# Tuning a nanobody against a Methylobacterium DUF6894 protein

The starting design was a 123-residue nanobody (VHH) set against a helical face and neighbouring loops of a DUF6894 domain-containing protein from Methylobacterium. All structures and outcomes described here are model predictions, and none was checked by experiment.

Target sequence: MPRFFIDSNDDEFHLRDEEGQEFPDAMAARDAAMMMLPDMAREKIPDGDSRRFCVTVRDQSGTTLYTADLILKGEWKHVGSPSR

Starting nanobody: QVKLEESGGGSVQAGGSLRLSCAASGHIDDDVIYGWFRQVPGKEREGVARIRSIDGKTWYADSVRDRFTISQDNAKNTVYLQMNSLKLEDTAIYYCTLLQRKRGRGYIYEYVWGQGTQVTVSS

Computed backbone of the complex, before any changes:
């Protein structure tokens, strides 16, 4: 089975996967990467108003095959912050 | 440790049907992906069908769409593959898989594989 590498970033911690994992195909690797996004979001929300969660699938040659982003953008409406 | 046991394989004439079962044992998370892959001897494994346990959403390879149906019984941690209108080219070893979060390893997900069950379609 071919080997793929899944990198992740939650705006605080960036992990480059140097070990990799064997998957039967790129779709299986993509599914494994996509399942990480809800977990990363659950652990970090509601910390802060802006955050980007990103996963990247690379093959053994280092080529990026798939990338996915989950973006949080929150804002207070009207002038000033709640603390004012 | 998670283990998968397939059953229901066997021989059938073309046009017939088989139902595969896969029982998962050990700690199974609520949100996992069960799947079926198959392999013809001398060829690479190929994805057949998968189902996400938490919402029941399914995916099928084009070669089996409308003939195969994946389903689950989450109370029993069991997944099924109903195989109808079987063709000679469906002859393969069928593998059950489970994708879930690796315990104690951050957000990392990994596949667990069953031992496989033989399906043979003859004319």
């Amino acid at each position: 089975m071919p080997r793929f590498f899944i990198d992740s970033n939650d705006d605080e911690f960036h992990l480059r996967d140097e070990e990799g994992q064997e998957f039967p195909d790129a779709m299986a690797a993509r599914d494994a990467a996509m399942m990480m996004l809800p977990d990363m979001a659950r652990e970090k929300i509601p910390d802060g108003d802006s955050r980007r969660f990103c996963v990247t699938v690379r093959d053994q040659s280092g080529t990026t095959l798939y990338t996915a982003d989950l973006i949080l953008k929150g804002e207070w409406k009207h002038v000033g912050s709640p603390s004012r | 440790q998670v283990k998968l046991e397939e059953s229901g394989g066997g021989s059938v004439q073309a046009g017939g049907s088989l139902r595969l079962s896969c029982a998962a044992s050990g700690h199974i998370d609520d949100d996992v992906i069960y799947g079926w892959f198959r392999q013809v001897p001398g060829k690479e494994r190929e994805g057949v069908a998968r189902i996400r346990s938490i919402d029941g959403k399914t995916w099928y390879a084009d070669s089996v769409r409308d003939r195969f149906t994946i389903s689950q019984d989450n109370a029993k941690n069991t997944v099924y593959l109903q195989m109808n209108s079987l063709k000679l080219e469906d002859t393969a070893i069928y593998y059950c898989t489970l994708l879930q979060r690796k315990r104690g390893r951050g957000y990392i997900y990994e596949y667990v594989w069953g031992q496989g069950t033989q399906v043979t379609v003859s004319s």

Residues are numbered sequentially along each chain, without an antibody numbering scheme.

The nanobody's CDR3 made most of the contacts. Its Leu99, Tyr107, Tyr109 and Tyr111 lay along a target surface rich in alanine and methionine, while its Arg101 formed a salt bridge with target Asp39. Ile33 in CDR1 rested against target Asp31 and Met35, and Arg50 in CDR2 paired with that same aspartate. The framework residues Phe37 and Trp113 met target Pro24 in a loop.

Each trial was built on the best design so far and compared with it. Substitutions were carried forward only if they improved on that design.

## Trial 1: R101P+Y107G

With R101P+Y107G, computed binding went down. In the binder's CDR3, Arg101 had paired with target Asp39, and Tyr107 had covered target Met36, Asp39, Met40 and Glu43, hydrogen-bonding to the glutamate. The variant could not be placed reliably on the target. Proline carries no charge and glycine has no side chain, so either could have been responsible.

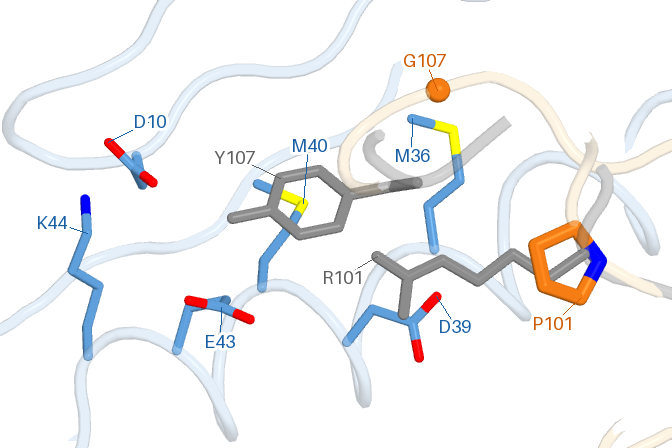
R101P and Y107G near target Met36, Asp39, Met40 and Glu43, with old side chains in gray, new ones in orange and target residues in blue. In every panel, a dashed line is a polar contact in that particular model; some don't hold up in repeat predictions, and the text doesn't count them.

## Trial 2: Y107F+Y111N

Y107F+Y111N underperformed badly in silico, and no dependable binding mode emerged. Phenylalanine kept the ring at binder position 107 but lacked a hydroxyl to offer target Glu43. Further along CDR3, asparagine replaced a ring that had lain against target Phe23 and Ala28. The paired change left open whether phenylalanine alone would have been tolerated.

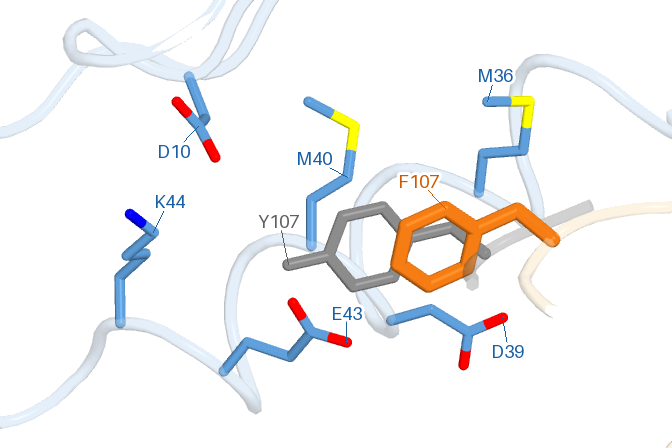
Y107F beside target Met36, Asp39, Met40 and Glu43.

## Trial 3: R101H+Y109W

Predicted affinity fell steeply with R101H+Y109W. The binder's Tyr109 had nestled against target Ala32, Met35, Met36 and Asp39, hydrogen-bonding to that aspartate and, through a backbone contact, to target Gln21. Tryptophan may have been too bulky here, and histidine, short and usually neutral, was probably a poor stand-in for the arginine's salt bridge. The modelled complex was too uncertain to show either effect.

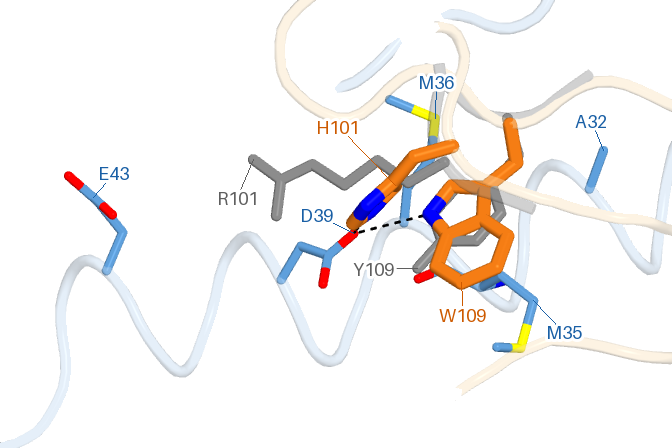
R101H and Y109W with target Ala32, Met35, Met36, Asp39 and Glu43.

## Trial 4: Y107T

Y107T on its own lowered computed binding. Threonine still touched target Asp39, but the contacts with target Met36, Met40 and Glu43 disappeared, including the hydrogen bond. A hydroxyl on a short side chain was apparently insufficient, suggesting that this position needed the tyrosine's reach and broad surface.

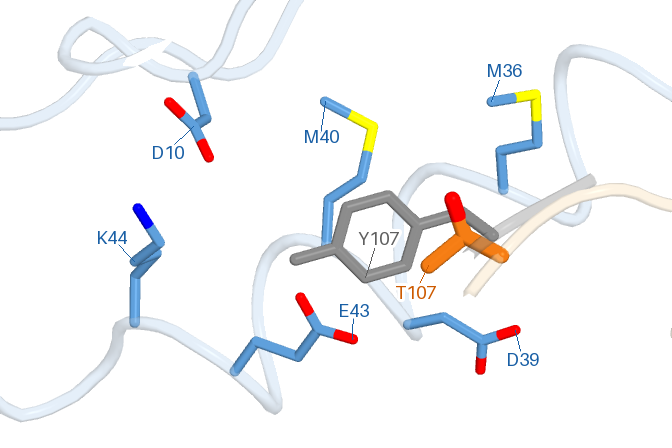
Y107T near target Met36, Asp39, Met40 and Glu43.

## Trial 5: R101E+Y107S

R101E+Y107S sent predicted affinity sharply down and left the nanobody's placement unresolved. Glutamate put a negative charge where the binder's arginine had paired with target Asp39, presumably trading attraction for repulsion. Serine, smaller even than threonine, was unlikely to span the target methionines that Tyr107 had covered.

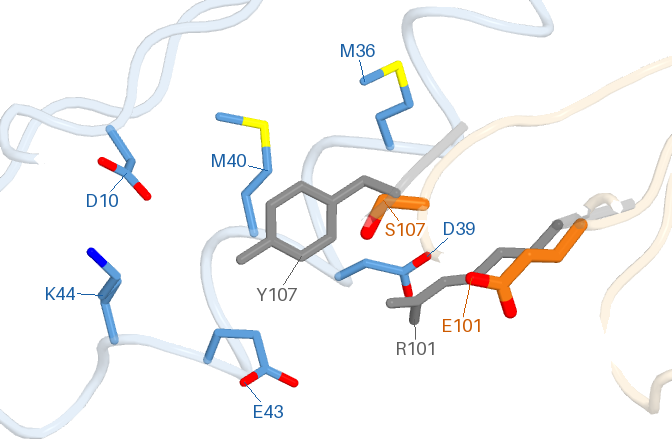
R101E and Y107S with target Met36, Asp39, Met40 and Glu43.

## Trial 6: R52M+E110T

R52M+E110T outperformed the starting design in silico and became the best design so far. Position 52 in CDR2 only grazed target Met35, before and after, and position 110 in CDR3 stayed just as marginal to target Gln21. The contacts did not explain the gain, although an uncharged methionine might be a more comfortable neighbour for the target's own.

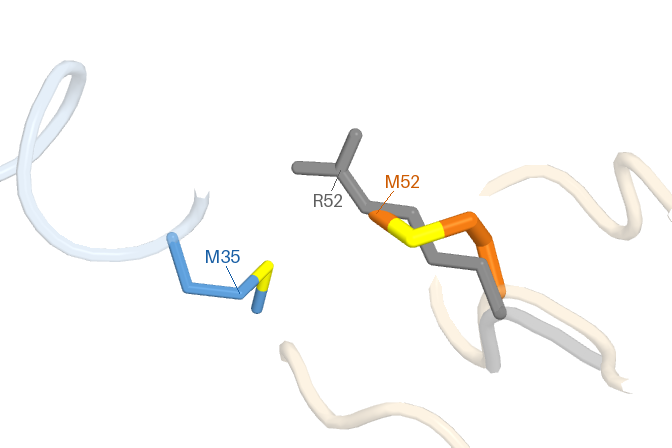
R52M beside target Met35.

## Trial 7: R105G

Computed binding went up with R105G, which was carried forward. Neither arginine nor glycine made lasting contact with the target from this CDR3 position. Glycine allows backbone angles that other residues resist and may have helped the loop settle, but the contacts offered no explanation.

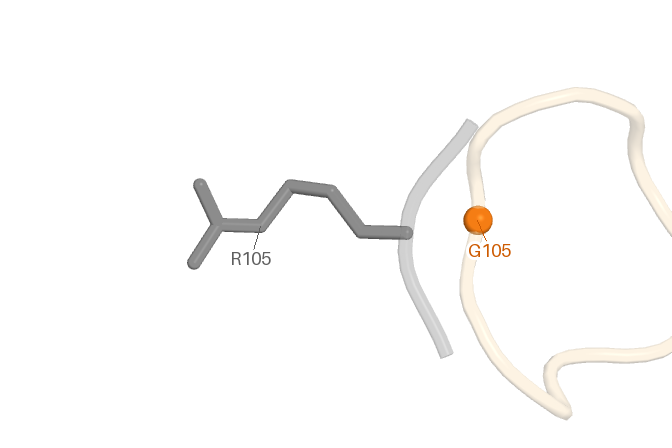
R105G, with no target residue close enough to be drawn.

## Trial 8: D31K+I33L

With D31K+I33L, predicted affinity rose, and both CDR1 substitutions were kept. The binder's Asp31 had only skimmed target Met35, whereas lysine hydrogen-bonded to that residue's backbone and formed a salt bridge with target Asp39. Binder Ile33 had by then been touching only target Met35, and leucine reached target Asp31 as well.

Elsewhere, the binder's Met52 settled against target Met35, and its Arg101 gained a salt bridge with target Glu43. A long, positive side chain plausibly suited this acidic stretch of helix, though the lysine's share could not be separated from the leucine's.

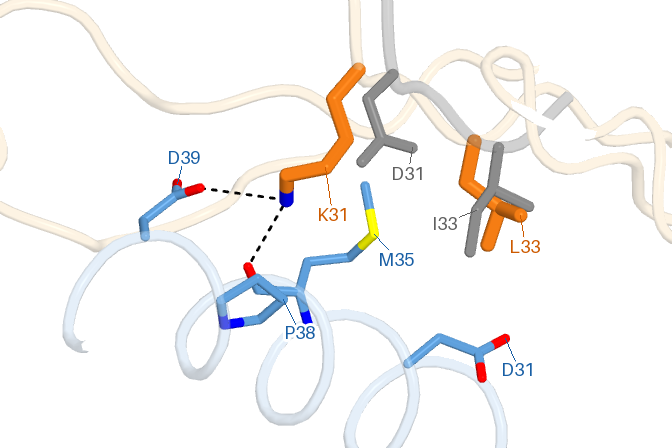
D31K and I33L with target Asp31, Met35, Pro38 and Asp39.

## Trial 9: Y111M

Y111M left computed binding essentially unchanged and was not retained. Methionine stayed against target Phe23 but gave up the tyrosine's contact with target Ala28, including the hydrogen bond to its backbone. Meanwhile, binder Trp113 picked up target Met1. That hydrogen bond therefore seemed dispensable, at least with a sizeable nonpolar side chain in place.

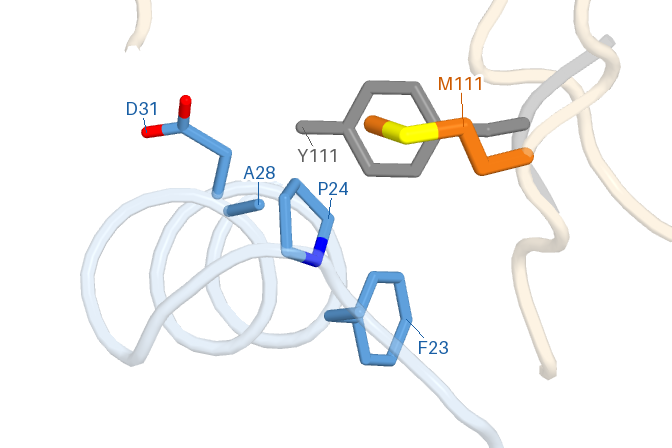
Y111M among target Phe23, Pro24, Ala28 and Asp31.

## Trial 10: K31F+L99E

K31F+L99E produced a large fall in predicted affinity, with no trustworthy arrangement of the complex. Phenylalanine could supply neither the salt bridge to target Asp39 nor the side-chain hydrogen bond to target Met35 that the binder's lysine had made. In CDR3, Leu99 had rested on target Asp31 and Ala32, where glutamate would risk burying one negative charge beside another. Either substitution could have done the damage.

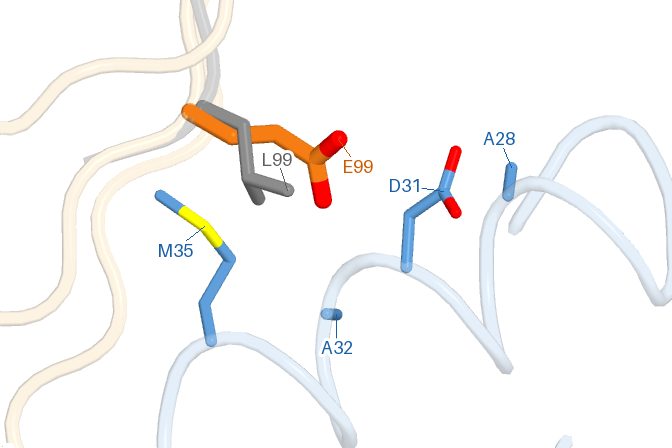
L99E near target Ala28, Asp31, Ala32 and Met35, with the variant laid onto the earlier design's pose.

## Trial 11: Y109G+Y111N

Y109G+Y111N fell far behind the best design so far in silico. It removed the binder's rings from both the patch around target Met35 and Met36 and the one formed by target Phe23 and Ala28. Glycine and asparagine could replace little of that nonpolar surface, which may be why the nanobody found no convincing position.

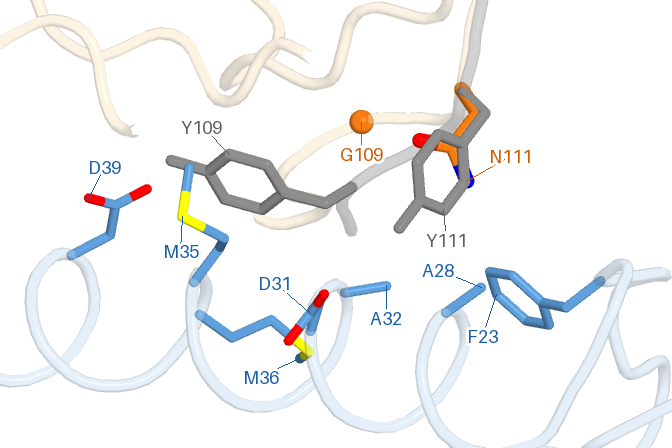
Y109G and Y111N with target Phe23, Ala28, Met35, Met36 and Asp39, the variant laid onto the earlier design's pose.

## Trial 12: L33P+R50S

Computed binding dropped heavily with L33P+R50S. Proline kept contact with target Met35 but lost target Asp31. The binder's Arg50 had lain against target Met27 and formed a salt bridge with target Asp31, while serine made no sustained contact at all.

The disturbance spread: binder Lys31 lost its hydrogen bond and salt bridge, and binder Met52 left target Met35. A new hydrogen bond from binder Thr110 to target Gln21 did not compensate. Proline may have distorted CDR1, and losing the charge at position 50 may have loosened the hold on the helix.

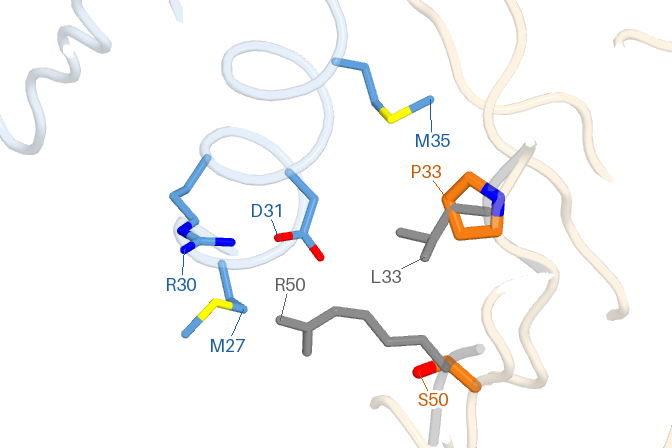
L33P and R50S with target Met27, Arg30, Asp31 and Met35.

## Trial 13: R50K+I108V

R50K+I108V raised predicted affinity and became the best design so far. Lysine preserved the salt bridge with target Asp31, lost the contact with target Met27 and remained near the like charge of target Arg30. In CDR3, valine merely brushed target Gln21, as isoleucine had. These contacts did not account for the gain, but they suggested that lysine could fill the arginine's role as a charge partner.

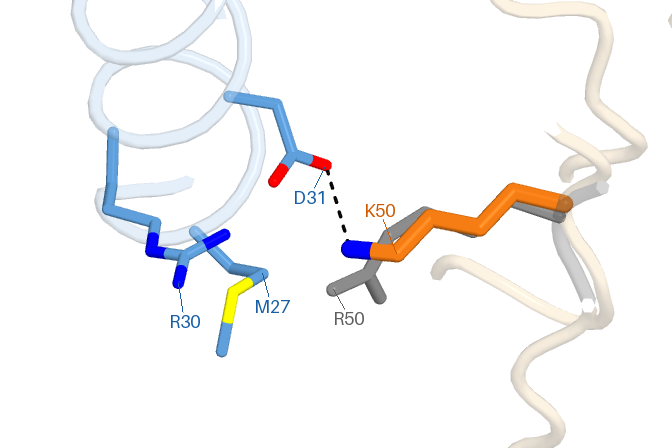
R50K near target Met27, Arg30 and Asp31.

## Trial 14: Y109L+Y111E

Y109L+Y111E underperformed by a wide margin in silico, and its position on the target was uncertain. Leucine was nonpolar but lacked the flat ring and the hydroxyl that the binder's Tyr109 had presented to the helix around target Met35 and Asp39. Glutamate brought a charge to the hydrophobic site by target Phe23. Both were plausible liabilities.

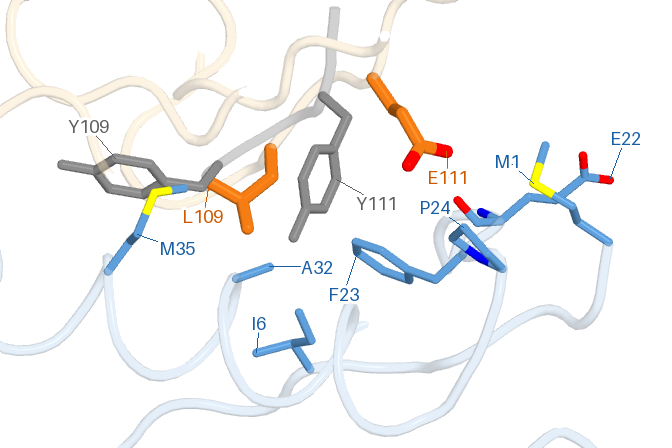
Y109L and Y111E with target residues including Phe23, Pro24, Ala32 and Met35.

## Trial 15: Y109N

Predicted affinity fell sharply with Y109N alone. Asparagine touched only target Met35, losing target Ala32 and Met36 and the hydrogen bonds to target Gln21 and Asp39. Binder Lys50 also fitted less closely against target Asp31, and binder Tyr107 lost the packing and hydrogen bond it had acquired with target Asp10. Tyr109 thus appeared both to anchor CDR3 and to help position other binder side chains.

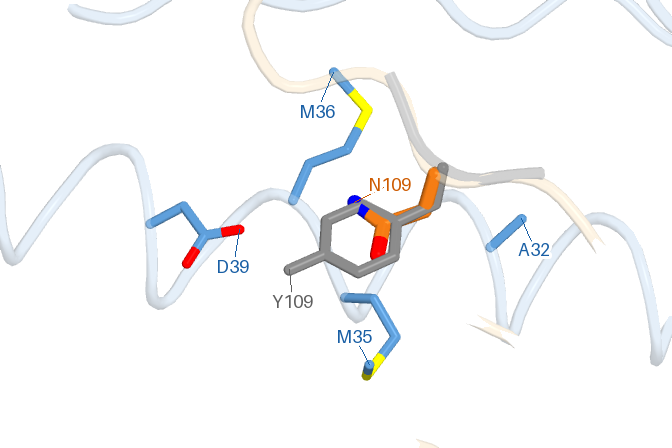
Y109N against target Ala32, Met35, Met36 and Asp39.

## Trial 16: Y111K

Y111K cut computed binding drastically, and no reliable complex was obtained. Lysine is similar in length to the methionine tolerated at this binder position, but it ends in a charge. The contrast suggested that the site by target Phe23 and Ala28 needed hydrophobic bulk and could not readily accommodate a group that prefers water.

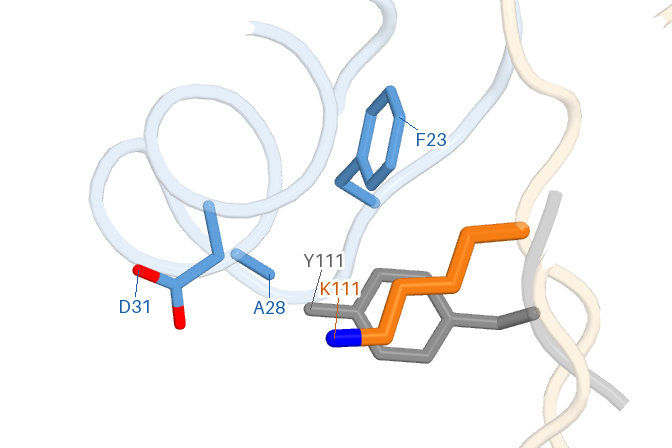
Y111K near target Phe23, Ala28 and Asp31.

## Trial 17: R101K+Y111R

With R101K+Y111R, predicted affinity dropped a long way. Binder Lys101 hardly reached target Asp39, and the arginine's salt bridges to that residue and target Glu43 were gone. Binder Arg111 made only glancing contact with target Phe23, Ala28 and Asp31.

The binder's Leu99 also lost target Met35 and its Tyr107 lost target Asp10, although its Lys31 and Trp113 gained packing against target Met35 and Met1, respectively. Keeping a positive charge at position 101 had not preserved the salt bridges, but the charge introduced at 111 could itself have shifted the loop.

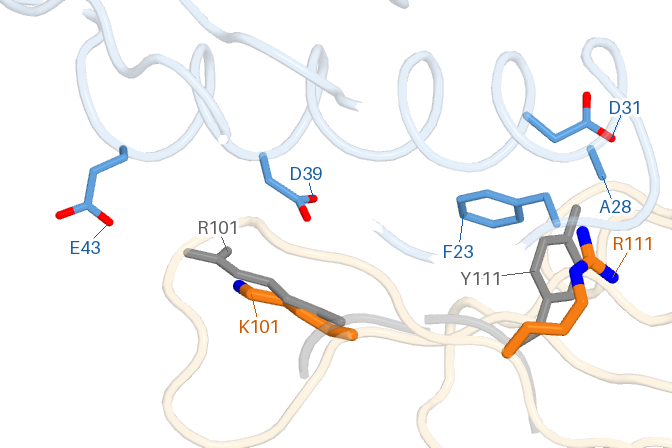
R101K and Y111R with target Phe23, Ala28, Asp31, Asp39 and Glu43.

## The best design and what the target wants

The overall best came from trial 13 and carried D31K+I33L+R50K+R52M+R105G+I108V+E110T. It far outperformed the starting design in silico, and its interface was predicted with confidence.

Final nanobody: QVKLEESGGGSVQAGGSLRLSCAASGHIDDKVLYGWFRQVPGKEREGVAKIMSIDGKTWYADSVRDRFTISQDNAKNTVYLQMNSLKLEDTAIYYCTLLQRKRGGGYVYTYVWGQGTQVTVSS

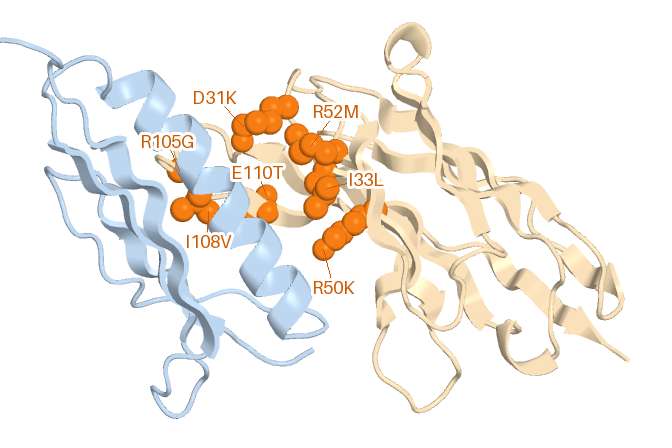
The whole final complex, with the target in pale blue, the binder in pale orange and the side chains that differ from the start as orange spheres.

The predictions favor a binder with large, uncharged CDR3 side chains laid along the target's nonpolar surface. Tyrosine is preferred at 109, against target Ala32, Met35 and Met36, and at 107, spanning target Met36 and Met40, where the hydroxyls can also reach nearby acids. Position 111 needs hydrophobic bulk against target Phe23, supplied about equally well by tyrosine or methionine. Binder Leu33, Met52 and Leu99 complete the cover of target Met35, while binder Phe37 and Trp113, never varied, meet target Pro24.

Alongside this packing, the predictions favor positive partners for the target's acids: binder Lys31 for Asp39, binder Lys50 for Asp31, and binder Arg101 for Asp39 and Glu43. These positions were changed only in pairs, so their individual weight is less certain. Modelled gains also came with glycine at 105, and with threonine at 110 and valine at 108 as parts of pairs, all making little or no target contact.

The clearest things to avoid are small side chains at binder positions 107 and 109 and a charge at 111. On weaker evidence, the predictions also disfavor acids at 99 or 101, proline at 33 or 101, and removing the positive charge at 31 or 50.